The target is a transcriptional regulator of the ArsR family, from Bacillota.

Target sequence: MDIRELADVFKVLGDPTRLQILTLLNVRDCCVCELVPLFGISQPAVSKHLARLRTVRLVTETRRGQWVFYSINRERLKEVVAAIDPLPGLSGPLKELANRGPAPMCSAEPATGTPAAGTPTAVIKGEVR

Starting minibinder: LSREERRRLFDRLYKLDGELQNRFTDRFYEAAERNGLLAASSDGDGADDWEDDERFEDVYYELMEEFIDRLEQ

Every structure and every effect on binding described here is a computed prediction, presumably a reasonable guess, and none has been measured.

The first mutant combines K15N, A40P and E72L, and it outperforms the starting design in silico. The binder's Asn15 keeps the old lysine's contact with target Cys33 and adds a hydrogen bond to target Gln43, as does the binder's Asp11. In a loop, Ala40 reached only the target's Asp8, whereas the rigid proline also lies against its Lys11 and Val12. Position 72 has no lasting target contact either way. Both the hydrogen bonds and the wider loop contact may help, and this mutant becomes the running best.

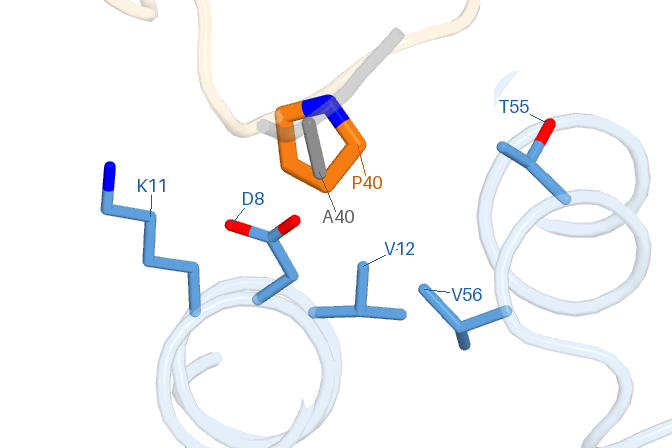
A40P beside target Asp8, Lys11 and Val12, with the old side chain in gray, the new one in orange and the target's residues in blue. These views use one predicted model apiece and draw its polar contacts as dashes; a bond that most other predictions lack is treated as absent in the text.

Adding L16E, E19A and N22S is predicted to be advantageous. Binder positions 16 and 19 only graze the target's Trp67 and Gln66, before and after. In the second helix, Ser22 preserves the asparagine's hydrogen bonds to target Arg63 and the backbone of Gln66, while giving up some packing against the arginine. A small hydroxyl evidently suffices there, but the contacts do not explain the gain. All three mutations are carried forward.

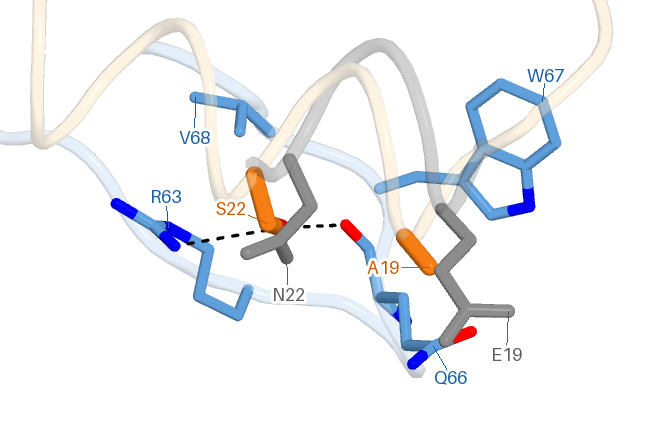
N22S and E19A with target Arg63, Gln66, Trp67 and Val68.

Next come D17S, F28Y and D52I, which together outperform the running best in silico. The binder's Tyr28 extends the old ring's contact from target Ser47 to Ala51. Its Ile52 rests against target Arg52, which the aspartate hardly reached; an arginine's long carbon stem can suit a nonpolar neighbor. Position 17 stays at the fringe of target Trp67. Elsewhere, binder Asp49 gains a salt bridge to target Arg18, and the backbone of binder Ser41 bonds to target Asp8. These additions seem to outweigh a few lost contacts, and the mutant is the new running best.

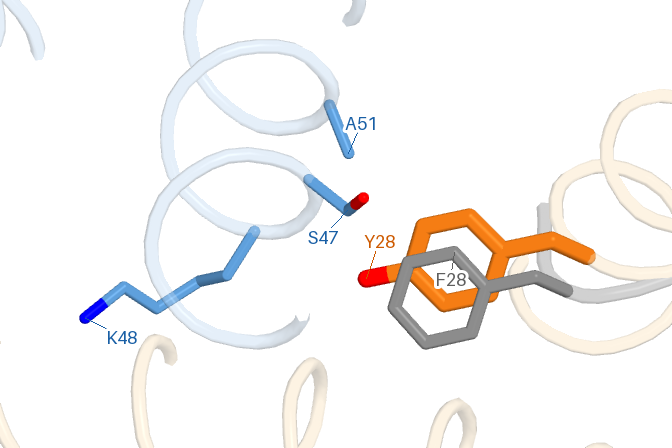
F28Y with target Ser47, Lys48 and Ala51.

The combination of D11E, Q21N and S41G is predicted to be damaging. The binder's Glu11 still touches target Gln43, but without the aspartate's hydrogen bond. Asn21, shorter than glutamine, keeps the bond to the backbone of target Val68 yet no longer packs against that residue. Gly41 forfeits the serine's hydrogen bonds to target Asp8. Even conservative swaps can change a side chain's reach enough to matter, and these are discarded.

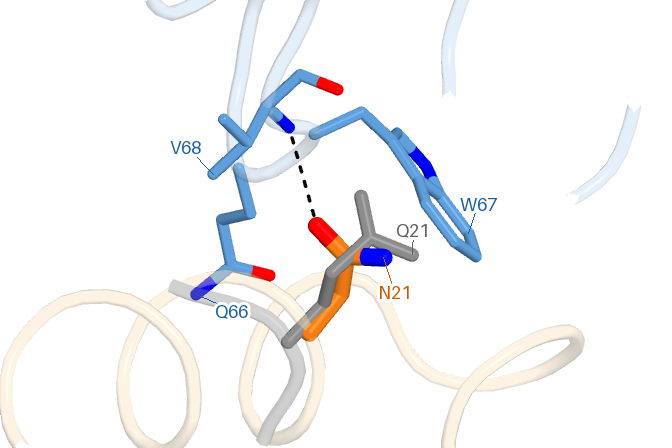
Q21N with target Gln66, Trp67 and Val68.

With E16Q, A39E and D49S, the design underperforms badly in silico. Binder positions 16 and 39 have little or no target contact in either form. Asp49, in the third helix, formed salt bridges with the target's Arg18 and Arg52, and serine makes no lasting contact at all. Losing those charge pairs is the likeliest cause, even though the swap also removes an acid from the vicinity of target Asp15. The running best stands.

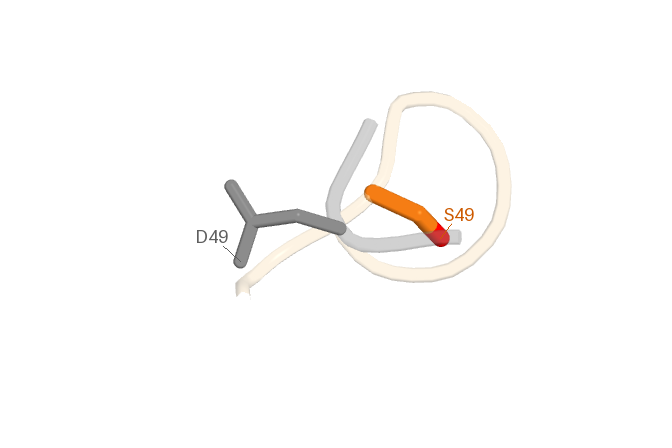
D49S, with the old binder laid onto the new pose and no target residue near enough to draw.

S22F, Y29H and D53W are predicted to be severely damaging. The mutant cannot be placed on the target with confidence, so only the old contacts offer clues. Binder Ser22 bonded to target Arg63 and Gln66, which phenylalanine's side chain cannot do. Tyr29 lay across the target's Ala51, Arg54 and Glu61 and bonded to its Tyr70, a long span for histidine. Asp53 paired with the target's Arg18, Lys48 and Arg52, and tryptophan has no charge to offer them. Any of these could be responsible, and none is kept.

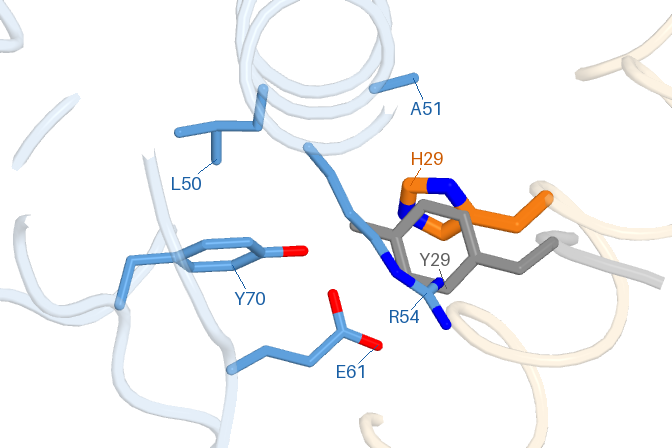
Y29H with target Ala51, Arg54, Glu61 and Tyr70.

A mutant carrying N15D, S41V and A47L underperforms the running best in silico. The binder's new Asp15 touches target Cys33 but loses the hydrogen bond to Gln43, perhaps because aspartate lacks asparagine's donor group. Val41 only brushes target Asp8, where serine made hydrogen bonds, and Leu47 loses the alanine's faint contact with target Lys11. The missing polar links plausibly explain the decline, and the mutant is set aside.

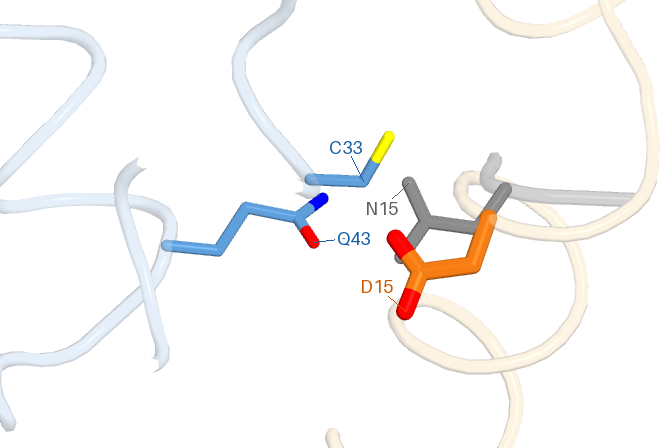
N15D with target Cys33 and Gln43.

For A19S, T25F and F56L, the prediction is heavy damage. Binder position 19 remains marginal. Thr25 touched only target Val68, while phenylalanine also reaches Glu61, Arg63 and Tyr70. Leu56 meets the same target residues as Phe56 did: Lys48, Ala51 and Arg52. However, binder Ser22 loses its bond to target Arg63, and Tyr28 its contact with target Ala51. The ring at 25 may crowd its neighbors, or leucine may fill its site less well. Touching more residues does not ensure a better fit, and the running best is unchanged.

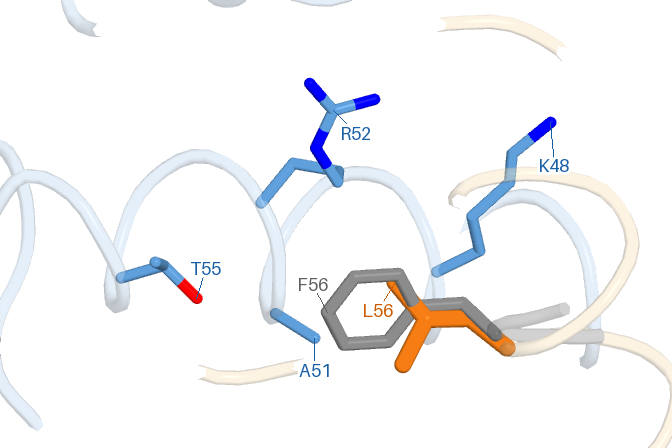
F56L with target Lys48, Ala51, Arg52 and Thr55.

Q21V, D49Y and I52D also underperform by a wide margin in silico. The binder's Val21 still sits against target Trp67 and Val68, but its side chain cannot make glutamine's hydrogen bond to the backbone. Tyr49 trades two salt bridges for packing on target Val12 and Arg52 and a backbone bond to the latter. Asp52 hardly reaches that arginine, so an acid here does not appear to replace the one lost at 49. The mutations are dropped.

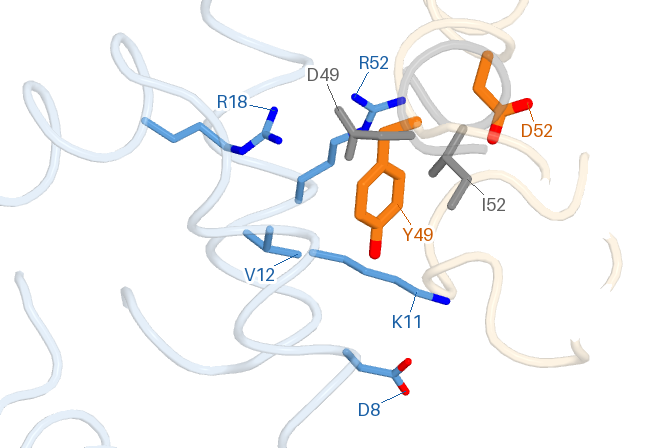
D49Y and I52D with target residues including Val12, Arg18 and Arg52.

Introducing N15W, D26Y and Y61I is predicted to be very damaging, and no reliable binding arrangement emerges. In the running best, which stays in place, Asn15 bonds to target Gln43, Asp26 forms a salt bridge with target Arg63, and Tyr61 covers target Pro44. The mutant puts bulky rings at two small polar positions and removes a ring from the third, with no way to apportion blame.

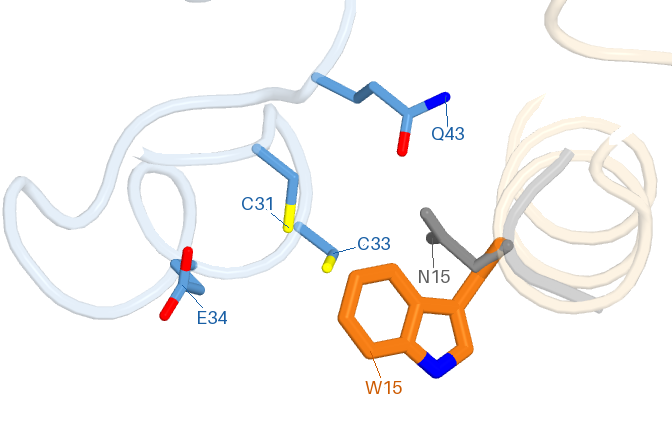
N15W near target Cys33 and Gln43, with the mutant laid onto the earlier design's pose.

The mutant with N15A, E57Q and Y61H underperforms in silico. The binder's Ala15 touches target Cys33 but has no side-chain group to bond with Gln43. Gln57 stays against target Lys48, with a neutral hydrogen bond in place of the glutamate's salt bridge. His61 retains the contact with target Pro44 using a smaller ring. Weaker polar pairing is a reasonable explanation, and the mutant is not kept.

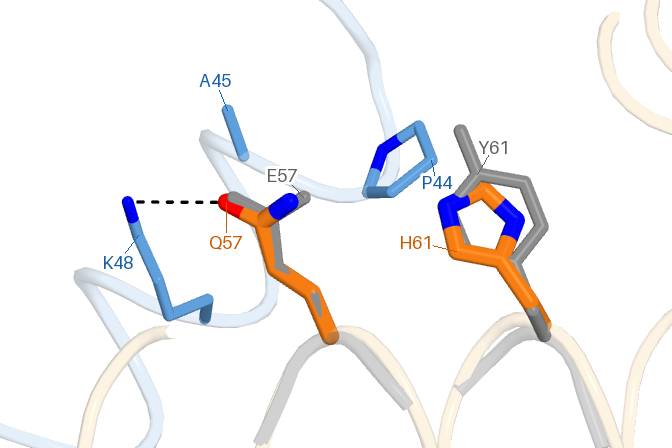
E57Q and Y61H with target Pro44, Ala45 and Lys48.

P40K, I52Y and Y61N are predicted to be damaging too. By now binder Pro40 only skims target Asp8, and lysine does the same despite its complementary charge. Tyr52 leans on target Arg52 as isoleucine did. The clearest loss is at binder position 61, where asparagine scarcely reaches target Pro44. Aromatic rings stack well on proline, so that may be the cost. The running best holds.

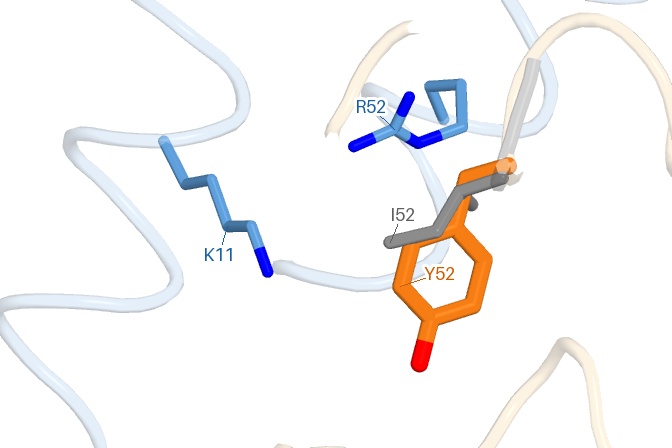
I52Y with target Lys11 and Arg52.

Combining E16R, L37Y and D53S gives a mutant that underperforms sharply in silico. Binder position 16 stays peripheral, and Tyr37 loses only a faint touch on target Thr55. Ser53 still contacts target Lys48 and hydrogen bonds to Arg52, but the aspartate's salt bridges to both, and to Arg18, are gone. A hydroxyl seems a poor substitute for a negative charge amid these basic residues, and the mutant is discarded.

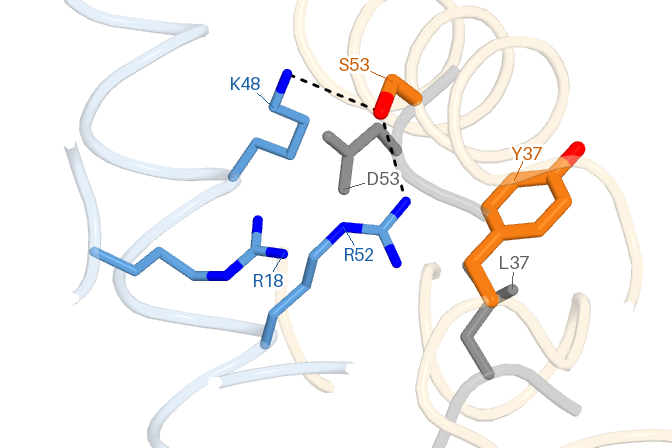
D53S and L37Y with target Arg18, Lys48 and Arg52.

Severe damage is predicted for F56M, E57D and Y60N, all in the third helix. The binder adopts a different pose, in which Met56 and Asp57 have no lasting target contact. Previously, Phe56 covered target Lys48, Ala51 and Arg52, and Glu57 paired with that lysine. Asn60 just grazes target Ser42 and Pro44, whereas tyrosine bonded to Gln43 and lay against Pro44 and Ser47. Removing two rings and shortening an acid probably leaves this helix too little to hold on with. None of the three is retained.

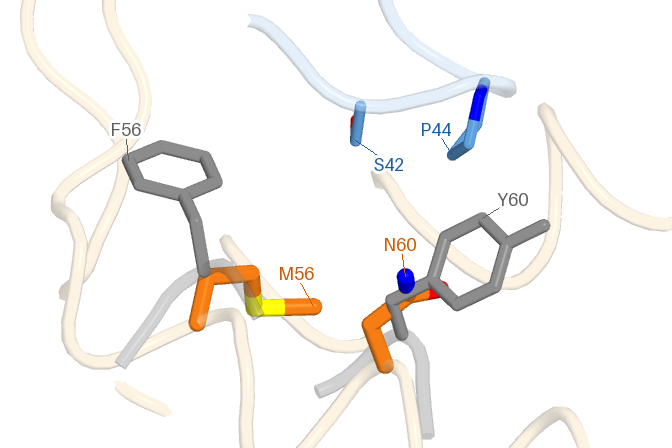
Y60N and F56M near target Ser42 and Pro44, with the old binder laid onto the new pose.

Y14N, A47T and F56L underperform the running best in silico. The binder's Asn14 gains a hydrogen bond to target Gln43 but gives up the tyrosine's packing on it and on Val32. Thr47 makes no lasting contact. Leu56 again keeps the phenylalanine's partners, and again binder Tyr28 parts from target Ala51. The decline is milder than in the earlier F56L mutant, hinting that T25F or A19S added to the damage there. This one is also set aside.

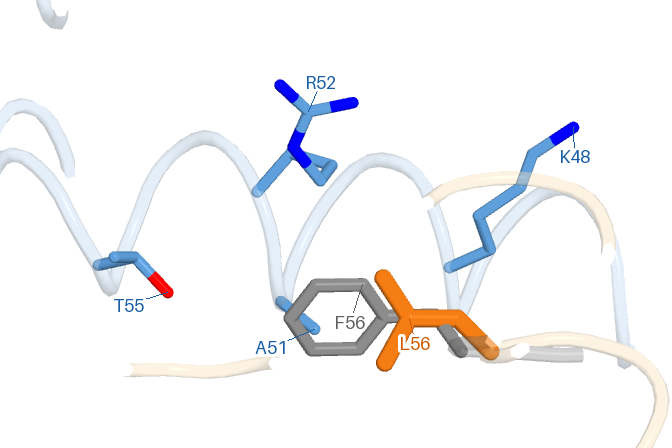
F56L alongside target Lys48, Ala51, Arg52 and Thr55.

The set F10D, G18Q and E57Y is predicted to be highly damaging, with no dependable placement on the target. Binder Phe10 and Gly18 had only glancing target contacts, though burying a charge or crowding a glycine site could upset the binder's own fold. Tyrosine at 57 cannot form the salt bridge with target Lys48. The cause remains uncertain, and the running best stays.

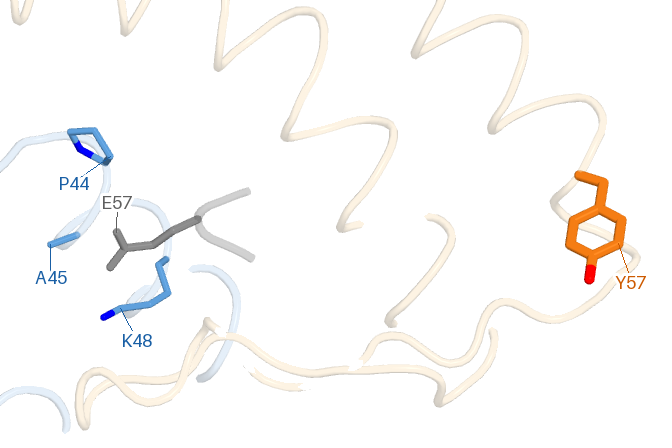
E57Y near target Pro44, Ala45 and Lys48, with the mutant laid onto the earlier design's pose.

With Y14H, W50E and I52W, the design underperforms in silico. The binder's His14 keeps the packing on target Val32 and Gln43 and adds a hydrogen bond to the glutamine, while neighboring Asn15 loses its own. Position 50 has no lasting target contact before or after, and Trp52 rests on target Arg52 as isoleucine did. These contacts leave the decline largely unexplained, and the mutations are not adopted.

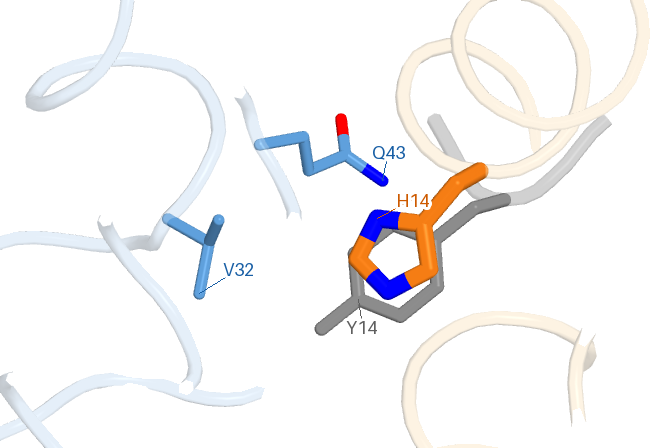
Y14H with target Val32 and Gln43.

A47M, D49S and F56Y are predicted to be strongly damaging. The binder's Met47 finds no lasting partner, and Ser49 once more loses the salt bridges to target Arg18 and Arg52. Tyr56 keeps contact with target Lys48 and Arg52 but loses Ala51. Every mutant that replaces Asp49 fares far worse, which points to that charge, although it is never changed alone. This mutant is dropped as well.

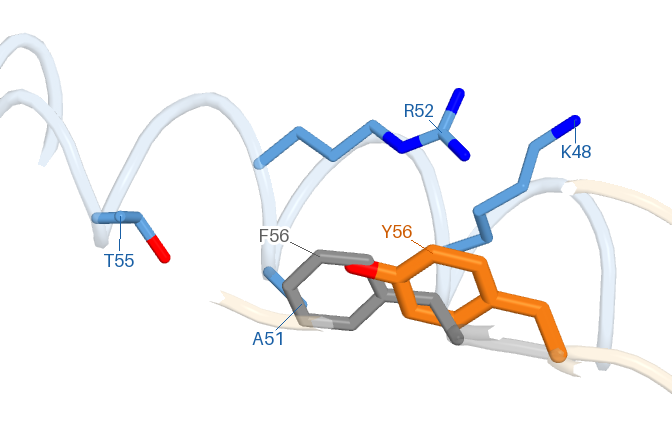
F56Y with target Lys48, Ala51, Arg52 and Thr55.

The overall best is therefore the third mutant, carrying K15N, L16E, D17S, E19A, N22S, F28Y, A40P, D52I and E72L. It far outperforms the starting design in silico, with a confidently predicted interface.

Final sequence: LSREERRRLFDRLYNESGALQSRFTDRYYEAAERNGLLAPSSDGDGADDWEIDERFEDVYYELMEEFIDRLLQ

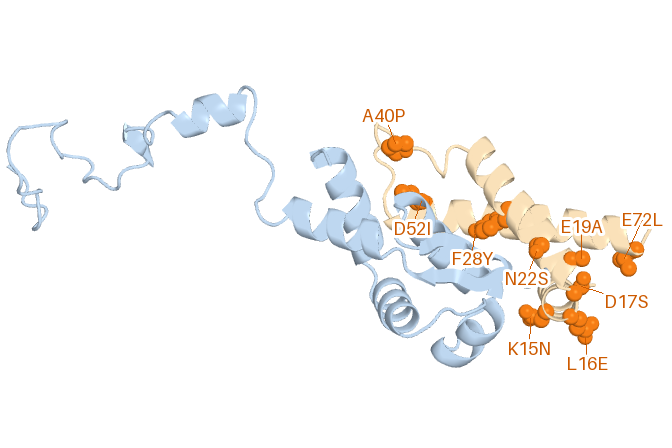
The final complex, with the target in pale blue, the binder in pale orange and the side chains that differ from the start as orange spheres.

Because mutations always came in groups, preferences at single positions are inferences. The predictions most clearly favor acids on the binder's third helix, with Asp49, Asp53 and Glu57 facing the basic patch formed by the target's Arg18, Lys48 and Arg52. Around them they favor nonpolar and aromatic cover: binder Ile52 and Phe56 on that patch, Tyr60 and Tyr61 on target Pro44, Tyr28 and Tyr29 around target Ala51, and Tyr14 on target Val32.

Elsewhere, the favored side chains are polar and of the right reach. The binder's Asp11 and Asn15 bond to target Gln43, Gln21 to the backbone of target Val68, Ser22 and Asp26 to target Arg63, and Ser41 to target Asp8. The predictions argue against neutralizing the third helix's acids, shrinking the interface rings, or putting bulky aromatics where compact polar residues already fit.